Designing a minibinder against a DUF6538 domain protein

The surface this binder covers is a largely helical stretch of a DUF6538 domain-containing protein from Enterobacteriaceae, together with the edge of a strand and a loop near the chain's end. It mixes aromatic and aliphatic side chains with charged ones.

Target sequence: MRYKPNQYLICDSYGNYYLRITLPVYMQPFFEGKRTFVRSLHTSNLRVARRKRDQIADEYHCLRESVAPVNSTIENTLELFEPPRKS

Starting binder, 94 residues: SLERTVRRMAEDLREYVDEVIEHPEARRRLRALIDEAEREARRNPFRSFATLFNLAYSVDRYLGGRGSFPRSRGKFSIRAARKHLPKYRFLLEQ

Predicted structure:
């Protein structure tokens, strides 16, 4: 059970399922600067929607894991040695 | 080619980091990340590009800039570099 039952899923008023992922700031540049990634799953069947969600979420987490360690290193370096200039 | 773009980004980012990062240890650590990405540029150019893109974005944002790597350092821009982003069959387009 890789994800919670309805994780990343939303359903419109017609019963159609969409994938929705709120993007951390460091991922937004990969998605045209958008804060949220939304995509129709083209189904009203929850089991089909969950299977499609699993495929997309797996690729998303794979990409995020390749980027997140470097982002953490960068932010920690800046916070420890180069505090914000304006504050 | 994306490998060539990565190598140009690395050169520009070293100059940027040297100019704007005051602490010697911070400069050393950020330069080490740039060097590692450049070493991997042939084997994994998309991952190297993503690393450098995030580095440029994060440093600029942290220092009070917004979404802009200084263009005066070369012909590279973040907007132009986006076209080389990795393609994932489920993430990028329907």
């Amino acid at each position: 059970m890789r994800y919670k039952p309805n994780q990343y899923l939303i359903c419109d008023s017609y019963g159609n399922y969409y994938l929705r992922i709120t993007l951390p700031v460091y991922m937004q540049p990969f998605f045209e600067g958008k804060r949220t990634f939304v995509r129709s799953l083209h189904t009203s069947n929850l089991r089909v929607a969950r299977r499609k969600r699993d495929q997309i979420a797996d690729e998303y987490h794979c990409l995020r894991e390749s980027v997140a360690p470097v982002n953490s290193t960068i932010e920690n370096t800046l916070e420890l040695f180069e505090p914000p200039r304006k504050s | 080619s994306l490998e060539r773009t990565v190598r140009r980004m690395a050169e520009d980012l070293r100059e940027y980091v040297d100019e704007v990062i005051e602490h010697p240890e911070a400069r050393r650590r950020l330069r080490a990340l740039i060097d590692e990405a450049e070493r991997e540029a042939r084997r994994n150019p998309f991952r190297s590009f993503a690393t450098l893109f995030n580095l440029a974005y994060s440093v600029d944002r942290y220092l009070g800039g917004r979404g802009s790597f200084p263009r005066s350092r070369g012909k590279f821009s973040i907007r132009a570099a986006r076209k080389h982003l990795p393609k994932y069959r489920f993430l990028l387009e329907q």

All structures and binding outcomes here come from computation, and none has been measured. Each trial mutates the incumbent, the best binder so far, and is judged against it.

1. What do R29K and S58G do? Binder Arg29 lies against target Thr77 and Phe81, while binder Ser58 hydrogen-bonds to target Asn71. Result: The pair is predicted to be harmful, and no reliable complex emerges. Losing arginine's flat guanidinium or serine's hydroxyl could be responsible.

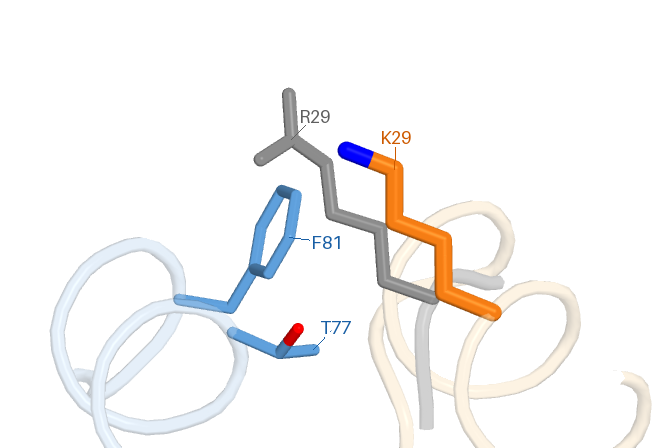
R29K beside target Thr77 and Phe81, with the old side chain gray, the new one orange and target residues blue. Throughout, dashed lines are the polar contacts of just the one model drawn; the description keeps to bonds found in a majority of the models.

2. How about H23L with S58L? Binder His23 touches target Phe81, and Ser58 has its bond to target Asn71. Result: These mutations are predicted to be harmful, leaving the binder's placement uncertain. Like glycine, leucine cannot make serine's side-chain hydrogen bond, a possible common cause.

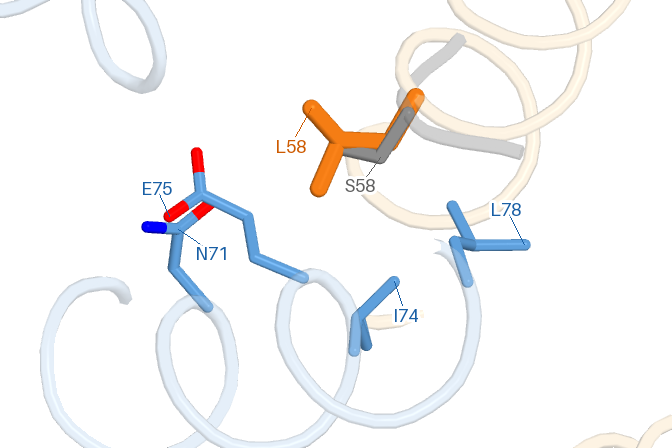
S58L near target Asn71, Ile74, Glu75 and Leu78.

3. What follows from A26E, A50R and F53W? Binder Ala26, Ala50 and Phe53 meet target Phe81, Phe30 and Pro29, respectively. Result: The trio is predicted to be harmful, with no trustworthy docking. Added bulk and charge may suit these nonpolar spots poorly.

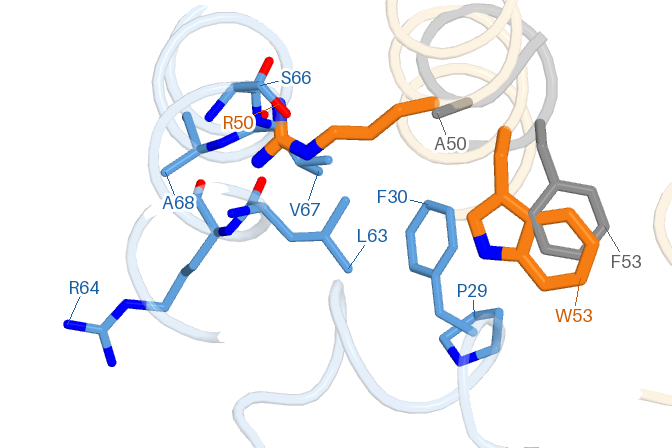
A50R and F53W, superimposed on the earlier pose, near target Pro29, Phe30, Ser66 and Val67.

4. And A26L with F49Y? Binder Ala26 rests on target Phe81, whereas Phe49 has no consistent partner. Result: The combination is predicted to be helpful and becomes the incumbent. Leu26 reaches target Leu78 as well as Phe81, and Tyr49 meets target Phe30. Wider hydrophobic coverage plausibly outweighs the contacts lost at binder Leu30 and Leu33, though neither mutation is tested alone.

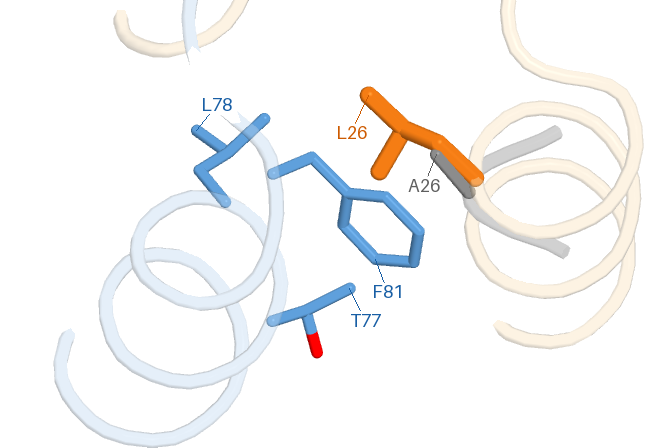
A26L with target Thr77, Leu78 and Phe81, the two designs superimposed.

5. What happens with Y62V and L91Y? Binder Tyr62 covers target Leu78, Glu82, Pro83 and Pro84, and hydrogen-bonds to the Glu82 backbone. Binder Leu91 sits among target Phe31, Phe37, Glu59 and Tyr60. Result: This pair is predicted to be very harmful, and the model finds no dependable pose. Valine lacks tyrosine's reach and hydroxyl, while a ring at 91 may crowd its pocket.

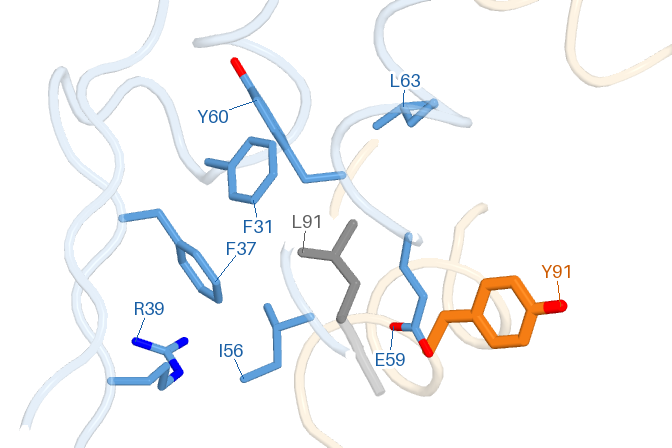
L91Y amid target Phe31, Phe37, Glu59, Tyr60 and Leu63.

6. How do Y62T and R79K fare? Binder Tyr62 spans target Leu78 and the Glu82 loop, and binder Arg79 lies near the similarly charged target Arg39. Result: Together they are predicted to be harmful, with no convincing complex. Threonine's hydroxyl probably cannot reach where tyrosine's does, and lysine keeps the positive charge.

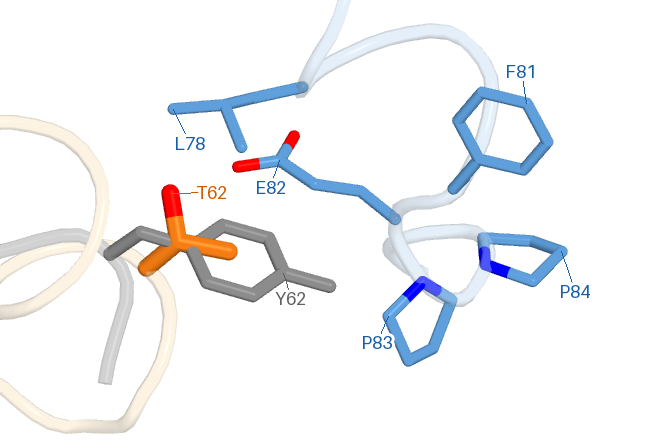
Y62T by target Leu78, Phe81, Glu82, Pro83 and Pro84.

7. What of L33V and R89E? Binder Leu33 grazes target Thr73, Ile74 and Thr77, and Arg89 makes a backbone hydrogen bond with target Glu59. Result: The change is predicted to be harmful. Val33 settles against target Ile74, but Glu89 holds no lasting contact, and binder Phe90 loses its backbone bond to target Arg39. A new acid near target Glu59 may be repelled.

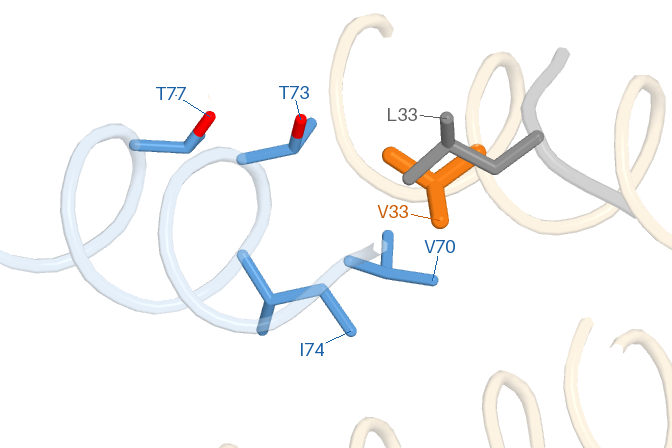
L33V alongside target Val70, Thr73, Ile74 and Thr77.

8. What does A50Q do alone? Binder Ala50 touches target Phe30. Result: This single mutation is predicted to be harmful, and the binding pose becomes uncertain. The site probably has little room for a long polar side chain, which also fits the earlier arginine variant.

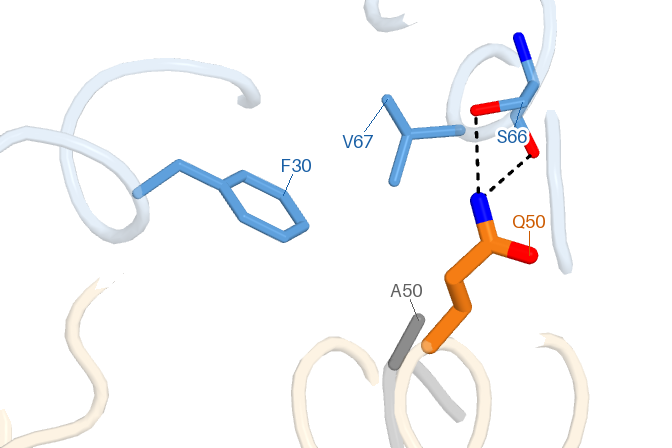
A50Q next to target Phe30, Ser66 and Val67.

9. Where do F53L, Y88L and F90R lead? Binder Phe53 contacts target Pro29 and Phe30, Tyr88 contacts target Glu59, Cys62 and Leu63, and Phe90 contacts target Gln55, Ile56 and Glu59. Result: The set is predicted to be helpful, and all three carry forward. Leu53 keeps the same partners, Leu88 turns to target Phe30, and Arg90 forms a salt bridge with target Glu59. Binder Leu92 gains target Phe31 and a backbone bond to target Arg39. Charge pairing is a plausible contributor, but the credit cannot be divided.

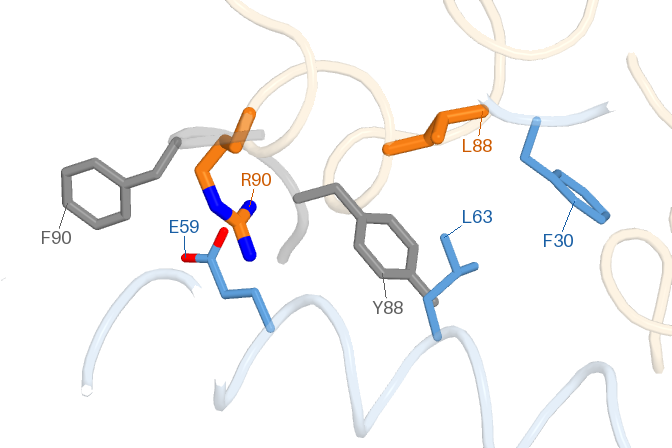
F90R and Y88L with target Phe30, Glu59 and Leu63, the two designs superimposed.

10. What if L33V accompanies A50V? Binder Leu33 only brushes target Thr73, Ile74 and Thr77, and Ala50 sits on target Phe30. Result: The two are predicted to be harmful. Val33 remains marginal, while Val50 adds target Val67 and Val70, and binder Phe46 loses target Leu63. The contacts give no clear explanation, although every enlargement of Ala50 so far comes with a setback.

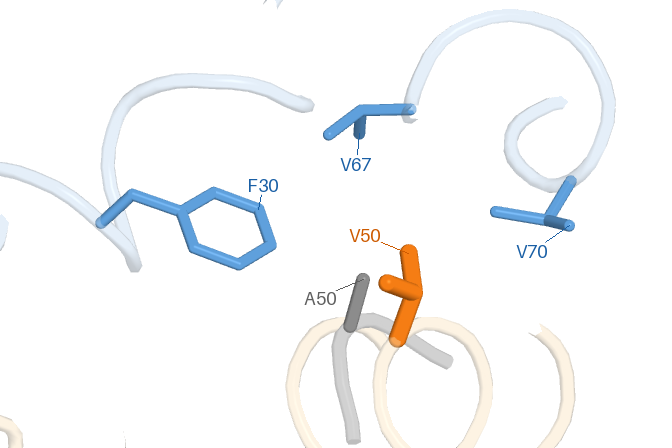
A50V facing target Phe30, Val67 and Val70.

11. How does Y62L with E93Q compare? Binder Tyr62 still covers target Leu78 and the Glu82 loop, and Glu93 skims target Arg39. Result: This variant is predicted to be harmful. Leu62 touches only target Glu82, without the hydrogen bond, and Gln93 has no stable partner. As with valine and threonine, the missing ring and its distant hydroxyl are likely factors.

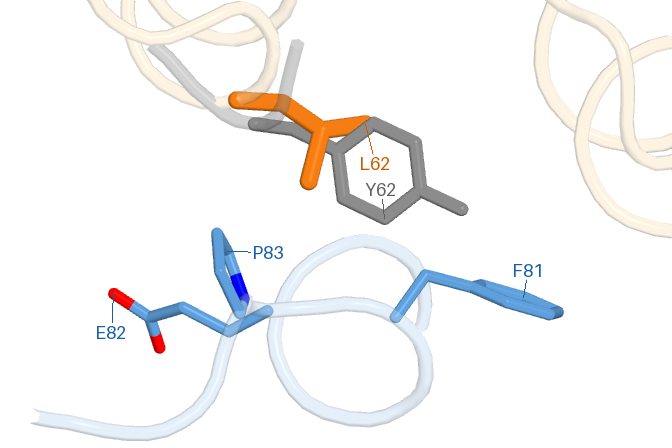
Y62L near target Phe81, Glu82 and Pro83, the two designs superimposed.

12. What comes of L52M and L91I? Binder Leu52 has no regular contact with the target, while Leu91 nestles among target Phe31, Phe37, Glu59 and Tyr60. Result: The pair is predicted to be very helpful and makes a new incumbent. Met52 stays off the interface. Ile91 keeps those partners and adds target Leu63, while binder Leu88 gains target Phe31 and Leu92 gains target Phe37. Isoleucine branches nearer the backbone and may fit this pocket better, though Met52 could act indirectly.

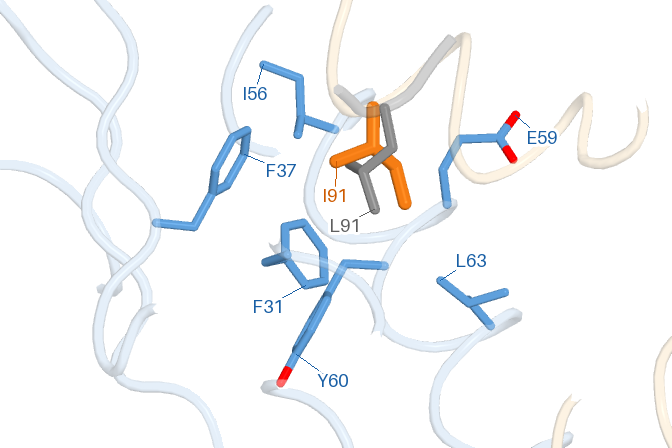
L91I among target Phe31, Phe37, Glu59, Tyr60 and Leu63.

13. Does K87R matter? Binder Lys87 leans on target Cys62. Result: On its own it is predicted to be helpful, so it is kept. Arg87 spreads across target Glu59, Cys62 and Leu63 and forms a salt bridge with Glu59. Since the charge is unchanged, arginine's longer reach and broader head probably explain the gain.

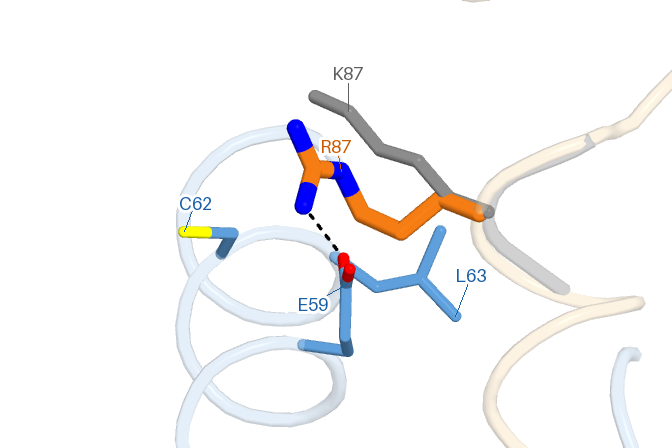
K87R beside target Glu59, Cys62 and Leu63.

14. What about T51I, Y57M and I91L? Binder Thr51 lightly touches target Val70 and Ile74, Tyr57 lies on target Pro29, and Ile91 occupies the pocket by target Phe31 and Leu63. Result: These three are predicted to be very harmful. Ile51 meets target Val70 and Met57 retains target Pro29, but Leu91 loses target Glu59 and Leu63. Binder Phe46 also gives up target Phe30 and Val67, so the cause may lie in either region.

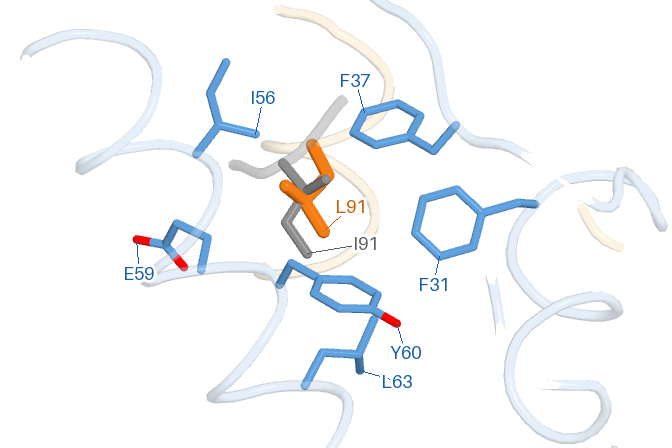
I91L with target Phe31, Phe37, Glu59, Tyr60 and Leu63.

15. And H84Y with I91L? Binder His84 makes no sustained contact, while Ile91 touches target Phe31, Phe37, Glu59, Tyr60 and Leu63. Result: The pairing is predicted to be very harmful. Tyr84 finds no partner either, Leu91 misses target Leu63, and binder Leu92 loses target Phe37. With position 84 off the interface, suspicion falls on 91.

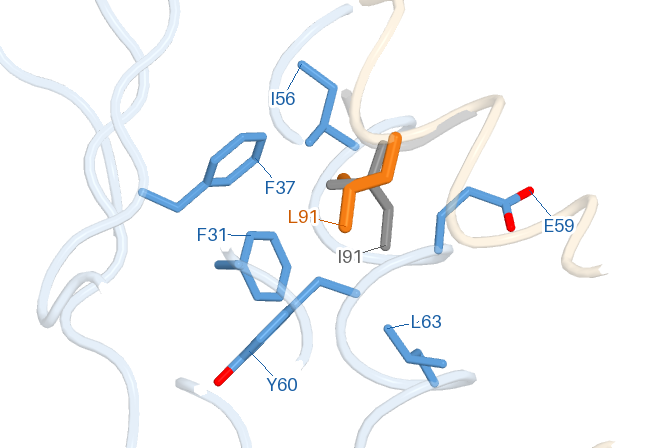
I91L surrounded by target Phe31, Phe37, Ile56, Tyr60 and Leu63.

16. What do T51I and I91L do together? Binder Thr51 grazes target Val70 and Ile74, and Ile91 sits in its aromatic pocket. Result: They are predicted to be very harmful. Ile51 engages target Val70, but Leu91 loses target Phe31 and Leu63. I91L is never tested alone, yet every variant carrying it suffers heavily and lacks that Leu63 contact, suggesting that side-chain shape matters here.

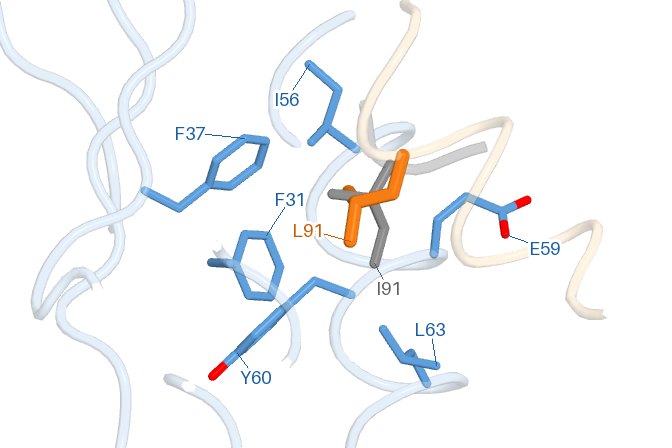
I91L near target Phe31, Ile56, Glu59, Tyr60 and Leu63.

The best design is the one from trial 13, combining A26L, F49Y, L52M, F53L, K87R, Y88L, F90R and L91I. It is predicted to bind far better than the start, with a confidently modelled interface.

Final binder: SLERTVRRMAEDLREYVDEVIEHPELRRRLRALIDEAEREARRNPFRSYATMLNLAYSVDRYLGGRGSFPRSRGKFSIRAARKHLPRLRRILEQ

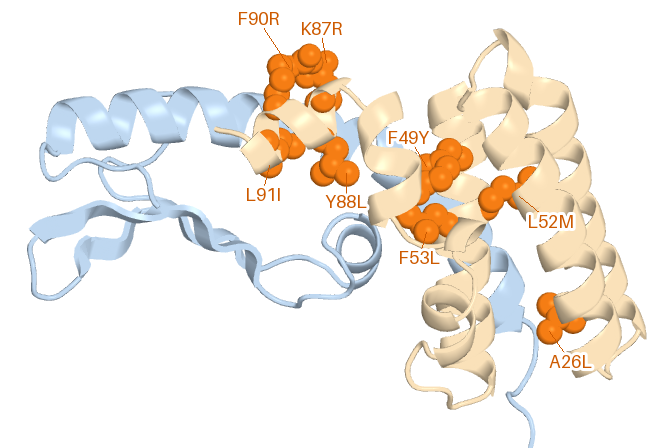
The whole final complex, target pale blue and binder pale orange, with side chains that differ from the start as orange spheres.

What does this target want? The predictions favor isoleucine at binder position 91, in the pocket of target Phe31, Phe37, Tyr60 and Leu63, flanked by leucines at 88 and 92. They favor arginines at binder 87 and 90 to pair with target Glu59. Binder Phe46, Tyr49, Leu53 and Tyr57 give nonpolar cover to the target's Pro29 and Phe30 patch, while binder Leu26 and Tyr62 hold target Leu78 and the following loop, the tyrosine adding a hydrogen bond.

The predictions argue against enlarging binder Ala50, shrinking Tyr62, removing the Ser58 hydroxyl, placing an acid at 89, or using leucine or tyrosine at 91. Of these warnings, only the one against glutamine at 50 rests on a single mutation; the rest are inferred from combinations.